# Reading a Nanobody Interface One Replacement at a Time

The target is a thioesterase domain-containing protein from Pristionchus, and the binder is a nanobody.

Target sequence: MPVNNSALISKLSDEECLAQVQADLDKLPFVENFARVAQKVRAVSANSTTLVCELVVSSEHLNRGGTLHGGFSATLVDIITSRAIGISVGMSKPRATIDLSASYLLPVKAGEKITMTATVLQVGHSTAFAEVVFRKEDGKIAVTGKQTMAIF

Starting nanobody, the first reference: QVQLQESGGGLVQAGGSLRLSCAASGNIGYLYIMGWYRQAPGKERELVASIFIVGTTNYADSVKGRFTISRDNAKNTVYLQMNSLKPEDTAVYYCAASEGEPRNPLRPTESDFQYWGQGTQVTVSS

A model of the two together, with the target as the first chain:
Amino acid sequence: MPVNNSALISKLSDEECLAQVQADLDKLPFVENFARVAQKVRAVSANSTTLVCELVVSSEHLNRGGTLHGGFSATLVDIITSRAIGISVGMSKPRATIDLSASYLLPVKAGEKITMTATVLQVGHSTAFAEVVFRKEDGKIAVTGKQTMAIF
Amino acid sequence: QVQLQESGGGLVQAGGSLRLSCAASGNIGYLYIMGWYRQAPGKERELVASIFIVGTTNYADSVKGRFTISRDNAKNTVYLQMNSLKPEDTAVYYCAASEGEPRNPLRPTESDFQYWGQGTQVTVSS
Repeated sequence: MPVNNSALISKLSDEECLAQVQADLDKLPFVENFARVAQKVRAVSANSTTLVCELVVSSEHLNRGGTLHGGFSATLVDIITSRAIGISVGMSKPRATIDLSASYLLPVKAGEKITMTATVLQVGHSTAFAEVVFRKEDGKIAVTGKQTMAIF
Repeated sequence: QVQLQESGGGLVQAGGSLRLSCAASGNIGYLYIMGWYRQAPGKERELVASIFIVGTTNYADSVKGRFTISRDNAKNTVYLQMNSLKPEDTAVYYCAASEGEPRNPLRPTESDFQYWGQGTQVTVSS
């Protein structure tokens, strides 16, 4: 009988959820795919519905104007909401993006730390939906994002 | 200092409609969650509807299908379109908002809201 990752995750403590996500993120410097651009992201806290990550923005994350690149922000929305959904459904559960969106409200500069809080708002049989909010150190919202994923 | 200002309340006959508005002002960033609570005479204040900055909505069962919450993030303003009004919808309606996430995002509670309006009276007559 295959193990239901959602059932296993429902038994995990917050500390175990966090360790699982951080272990997954620790692989990013070593992958040969686009996700490696997020290799400096760190998980801060997690539970079955919420994942909090941090990133100190550095020069490789910037657009020509010296602020956080909008495309990189969208990549962070994808990666972080996918990992938040993974806590609920299983980190290895195959899934694919259906819809991905980002809204850019405030600029973020090099040296600033952002906190990215992802919340899983719905998990159905074949789809899941999560949002994420990037906050500057003063707590103001700089970016919002959301993703709907198919779950296989 | 954030201030919430409701408008649009009043007296309406049963079956009618009203649209409430609530604008947030002050030296603030964007509000994560905005919503409406109501308190009828002799009853506890209850959530009517809430809406997240990304547009996700929650409704009390008693108003589903009749009320629609929406927001304009650029104006930090939330709206409540109330259709097919009933006498039991009579209450003082309060705008509420917070800069931060609810402790349980799936079930926001009254304590999750930092800011509250003064309230606007809605009276539905038979």

Every structure and every verdict on binding below comes from computation, not from laboratory measurement. Residues are numbered sequentially along each chain.

## Y30->I + F52->N + I53->L

Problem: The reference has Y30 in CDR1 and F52 and I53 in CDR2. Is Y30->I + F52->N + I53->L likely to strengthen binding?

Solution: No, it probably weakens it, and the predicted loss is large. The starting nanobody therefore remains the reference, as it does whenever a mutant fails to rank higher. In the reference, binder Y30 lies against target L105, F52 against L121 and I53 against T144. The mutant has no reliably modelled placement, so its own contacts can't be read. One possible reason is that I30 and N52 are smaller than the aromatic residues they replace and cover L105 and L121 less well. The three replacements can't be separated.

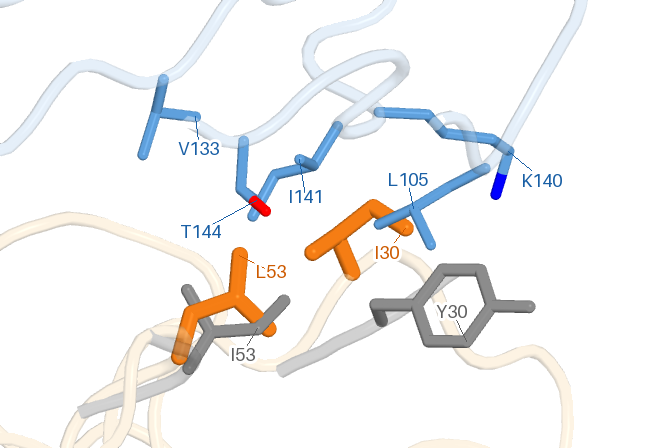
Close-up of Y30->I and I53->L laid onto the reference's pose, with target residues L105, V133, K140, I141 and T144. These views use one predicted model apiece and draw its polar contacts as dashes; the text goes by what most predictions agree on, which may be fewer bonds.

## E99->D

Problem: E99 sits in CDR3. Does E99->D weaken binding?

Solution: Yes, it is predicted to, by a plain margin. In the reference, the backbone of binder E99 hydrogen-bonds to target R135. The model offers no dependable position for the mutant. D99 keeps the negative charge on a shorter side chain, and the known bond comes from the backbone, so the contacts don't explain the loss.

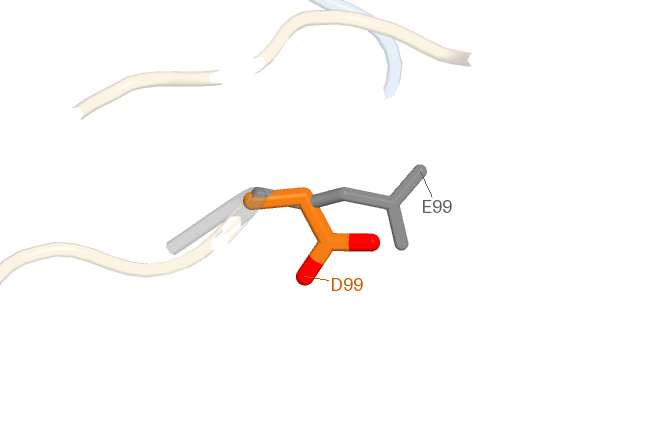
Close-up of E99->D laid onto the reference's pose; no target residue is close enough to be drawn.

## I28->L + G29->E + Y32->L

Problem: All three positions are in CDR1. Compare the I28->L + G29->E + Y32->L variant with the reference: which is expected to bind the target more tightly?

Solution: The reference does, by a wide predicted margin. Its Y32 hydrogen-bonds to target E131 and also touches E131, V133 and I141, while I28 and G29 only graze K140. The mutant can't be placed with confidence. By charge alone, E29 ought to suit K140, so simple chemistry doesn't account for the result, and no single replacement can be blamed.

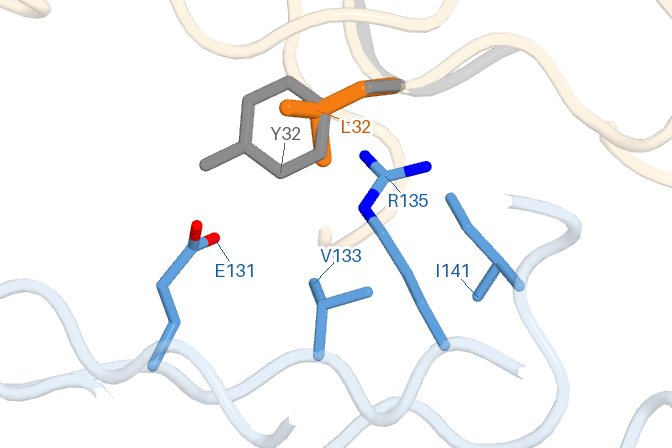
Close-up of Y32->L laid onto the reference's pose, with target residues E131, V133, R135 and I141.

## P105->I + L106->Y

Problem: These neighbors sit in CDR3. When you have a moment, I would like to know how the P105->I + L106->Y variant compares with the reference in its predicted affinity for the target.

Solution: It falls far short of the reference, according to the model. Binder P105 rests on target T119 and L121, and L106 rests on L121. No trustworthy pose emerges for the mutant. Tyrosine's extra bulk and polar hydroxyl may suit the greasy L121 less well than leucine does, but P105->I could share the blame.

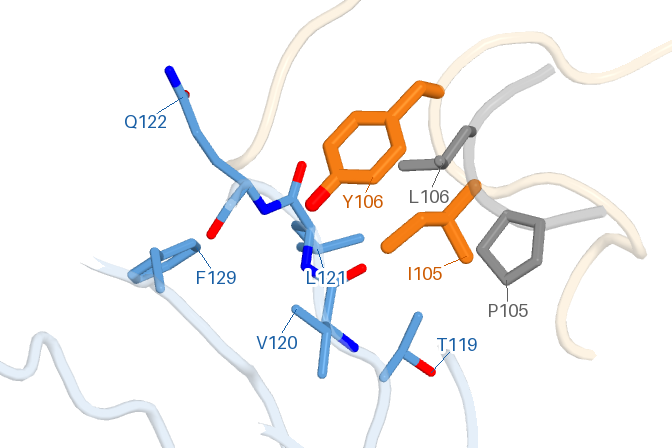
Close-up of P105->I and L106->Y laid onto the reference's pose, with target residues T119, V120, L121, Q122 and F129.

## F52->R

Problem: This CDR2 position is tested alone. Judge the F52->R variant: does predicted binding to the target drop?

Solution: No, it climbs, and the predicted gain is large. F52 touches only target L121. R52 keeps that contact and adds a salt bridge with E131, while binder I53 also reaches I141. The likely reason is charge: positive arginine meets negative glutamate. The mutant becomes the reference, so R52 is carried forward.

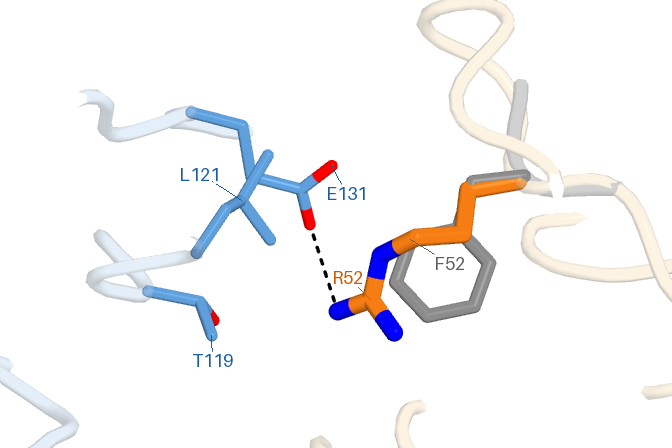
Close-up of F52->R, with target residues T119, L121 and E131.

## V54->T

Problem: V54 is also in CDR2. Is V54->T likely to strengthen binding?

Solution: No, it is probably neutral, so V54 stays in the reference. There, V54 merely touches target E131. T54 hydrogen-bonds to E131, touches K146 and forms a backbone hydrogen bond to K146; binder T56 gains a hydrogen bond to E131 as well. But Y32 loses its hydrogen bond and its contact with E131. The polar gains and losses may roughly cancel.

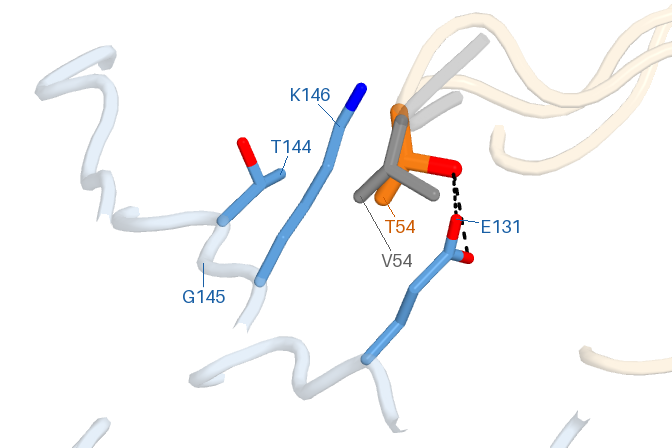
Close-up of V54->T, with target residues E131, T144, G145 and K146.

## I53->P + V54->L + E101->Q

Problem: Two replacements fall in CDR2 and one in CDR3. Does I53->P + V54->L + E101->Q weaken binding?

Solution: Yes, it does so heavily in the predictions. In the reference, binder I53 touches target I141 and T144, V54 touches E131, and E101 touches T117 and forms a salt bridge with R135. The mutant's pose is too uncertain to interpret. Neutral Q101 can't form that salt bridge, which may contribute, but the CDR2 replacements can't be cleared.

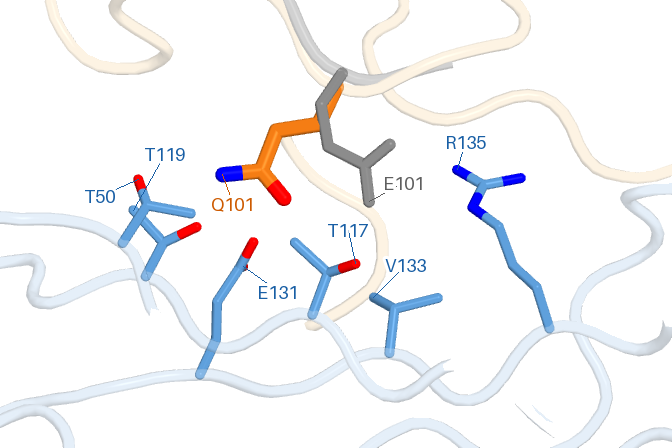
Close-up of E101->Q laid onto the reference's pose, with target residues T50, T117, T119, E131, V133 and R135.

## Y30->F + V54->S + G100->D

Problem: One replacement falls in each CDR. Compare the Y30->F + V54->S + G100->D variant with the reference: which is predicted to bind the target more tightly?

Solution: The reference does, with a large modelled advantage. Its Y30 touches target L105, V54 touches E131, and G100 comes only marginally near R135. The mutant settles into no clear position. D100 would bring a negative charge toward positive R135, which sounds favorable, so the contacts leave this loss unexplained.

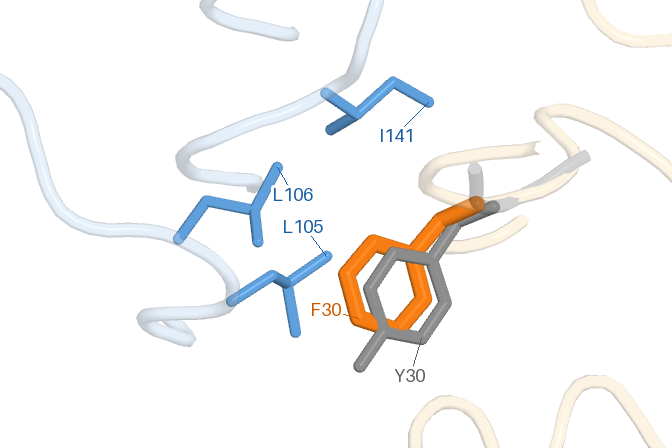
Close-up of Y30->F, with target residues L105, L106 and I141.

## Y30->F + Y32->F + P105->M

Problem: Two CDR1 tyrosines lose their hydroxyls, and a CDR3 proline changes too. When you have a moment, I would like to know how the Y30->F + Y32->F + P105->M variant compares with the reference in its expected affinity for the target.

Solution: It falls short of the reference, by a plain predicted margin. F30 keeps target L105 and adds L106. F32 gives up Y32's contacts with E131, including a hydrogen bond, but keeps V133 and gains I141. M105 touches L121 as well as T119, and T56 gains a hydrogen bond to E131. Meanwhile, binder R52, T56 and L106 all lose L121. That thinner hydrophobic hold may matter, though no one replacement can be singled out.

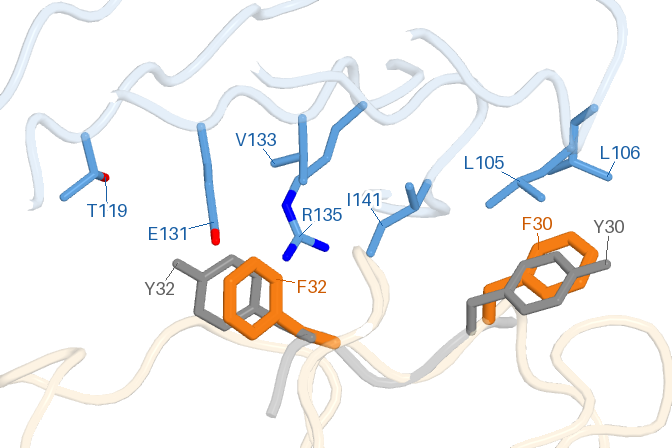
Close-up of Y30->F and Y32->F, with target residues L105, L106, T119, E131, V133, R135 and I141.

## G29->S

Problem: G29 is a CDR1 residue at the interface's edge. Judge the G29->S variant: does predicted binding to the target drop?

Solution: No, it holds steady, so G29 remains in the reference. Glycine has almost no contact with target K140, whereas S29 rests against it. A small, uncharged side chain probably adds little beside a lysine.

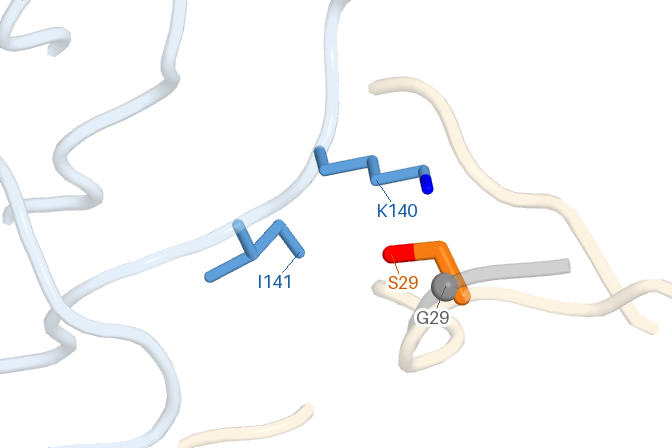
Close-up of G29->S, with target residues K140 and I141.

## N104->R

Problem: N104 is in CDR3. Is N104->R likely to strengthen binding?

Solution: No, it is probably neutral, and N104 stays. Neither N104 nor R104 holds a steady contact with the target. With no partner nearby, the added positive charge likely has little to act on.

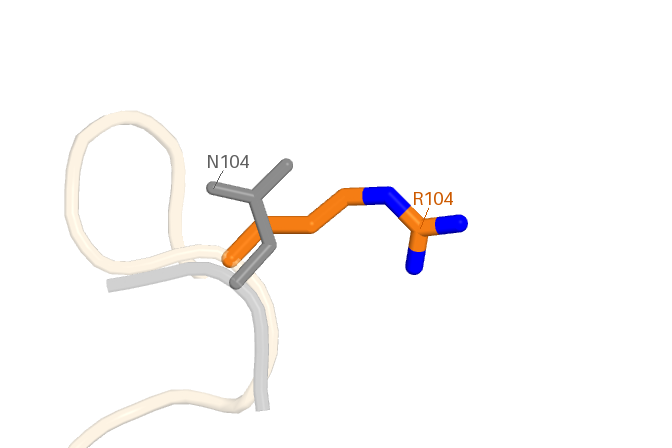
Close-up of N104->R; no target residue is close enough to be drawn.

## G29->S + Y32->F + V54->T

Problem: Two CDR1 replacements join one in CDR2. Does G29->S + Y32->F + V54->T weaken binding?

Solution: No, it strengthens it, by a plain predicted margin. S29 rests on target K140. F32 drops E131 but touches V133 and I141. T54 hydrogen-bonds to E131, touches K146 and forms a backbone hydrogen bond to K146, while T56 also hydrogen-bonds to E131. Perhaps the threonines serve the charged glutamate while phenylalanine suits the hydrophobic pair. G29->S and V54->T each looked neutral alone, but Y32->F was never isolated, so the credit is shared. S29, F32 and T54 join R52 in the reference.

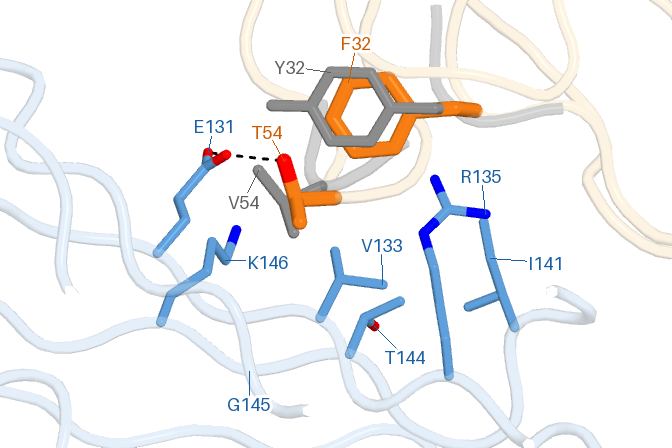
Close-up of Y32->F and V54->T, with target residues E131, V133, R135, I141, T144, G145 and K146.

## F32->M + N104->R

Problem: One replacement is in CDR1, the other in CDR3. Compare the F32->M + N104->R variant with the reference: which is predicted to bind the target more tightly?

Solution: The F32->M + N104->R variant, by a plain margin. M32 keeps F32's contacts with target V133 and I141, and R104 still has no steady partner. Elsewhere, binder T54 gains T144 while R52 loses L121. Methionine is also hydrophobic, which fits the retained contacts but doesn't explain the gain. N104->R was neutral alone in an earlier reference, which hints at M32 without proving it. Both M32 and R104 are carried forward.

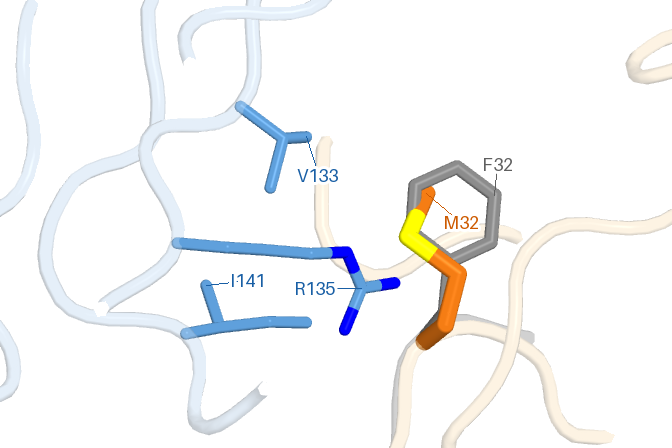
Close-up of F32->M, with target residues V133, R135 and I141.

## M32->F + T54->V + L106->S

Problem: Two positions return to residues used earlier, and CDR3 gets a new serine. When you have a moment, I would like to know how the M32->F + T54->V + L106->S variant compares with the reference in its modelled affinity for the target.

Solution: It falls far short of the reference, the predictions say. In the reference, binder M32 touches target V133 and I141, T54 hydrogen-bonds to E131 and touches T144, and L106 rests on L121. The mutant yields no pose worth reading. Small, polar S106 is probably a poor match for L121, and F32 and V54 both appeared in earlier references, but the three were not tested separately here.

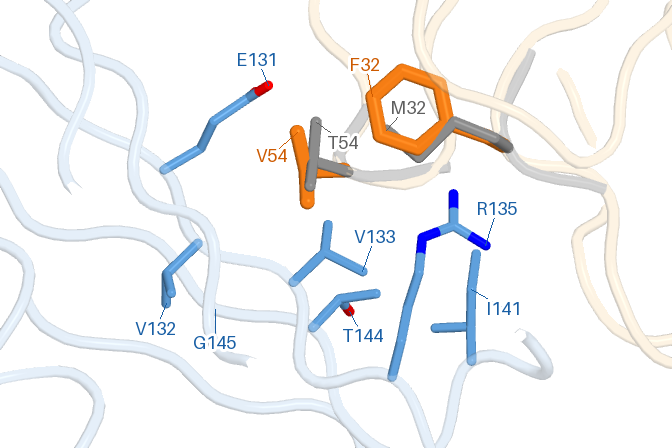
Close-up of M32->F and T54->V, with target residues E131, V132, V133, R135, I141, T144 and G145.

## E101->D

Problem: E101 lies in CDR3. Judge the E101->D variant: does predicted binding to the target drop?

Solution: Yes, it drops, and by a large modelled margin. E101 has only a slight contact with target R135 in this reference, while D101 forms a salt bridge with it. Binder T54 loses T144. A gained salt bridge would normally look helpful, so the contacts don't explain the size of the loss.

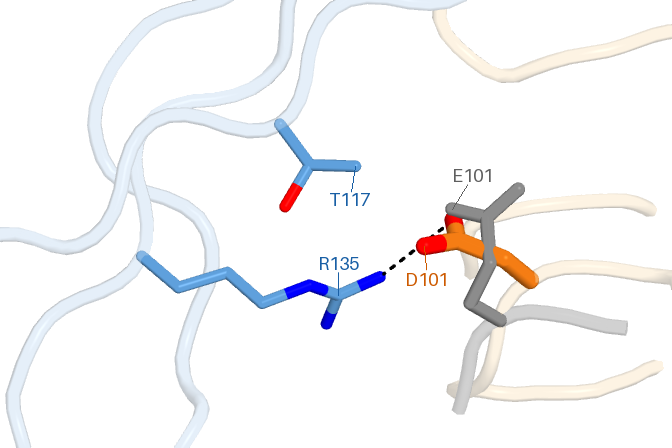
Close-up of E101->D, with target residues T117 and R135.

## The final design

The best design carries G29->S, Y32->M, F52->R, V54->T and N104->R. It is predicted to bind far better than the start, with moderate confidence in its modelled interface.

Final nanobody: QVQLQESGGGLVQAGGSLRLSCAASGNISYLMIMGWYRQAPGKERELVASIRITGTTNYADSVKGRFTISRDNAKNTVYLQMNSLKPEDTAVYYCAASEGEPRRPLRPTESDFQYWGQGTQVTVSS

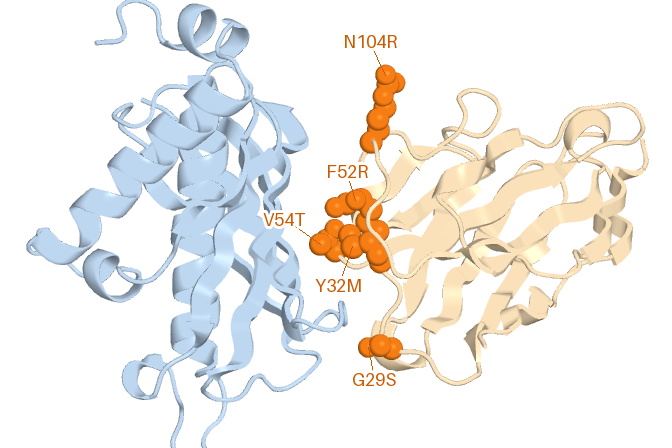
The whole final complex, with the target pale blue, the binder pale orange and the side chains that differ from the start shown as orange spheres.

## What this target wants from a binder

The predictions most clearly favor a positive side chain at binder position 52: arginine, tested alone, pairs with target E131 and brings a large gain. Around it, small polar threonines at 54 and 56 can hydrogen-bond to E131. T54 is neutral alone but belongs to a winning combination.

Position 32 faces target V133 and I141, where hydrophobic phenylalanine and methionine both appear in improved designs. Leucine there appears only in a losing group, so being hydrophobic may not be enough.

Y30, I53, P105 and L106 supply hydrophobic contacts with target L105, I141, T144, T119 and L121. Every replacement tried at these positions came in a losing group, so keeping them is the cautious choice, not a proven need.

In CDR3, the predictions favor keeping glutamate at 99 and 101. Shortening either to aspartate hurts on its own, even though the charge is kept, and the contacts don't say why. Serine at 29 and arginine at 104 are tolerated, each neutral alone. The broader caution is that an added contact, even a salt bridge, doesn't guarantee a better prediction.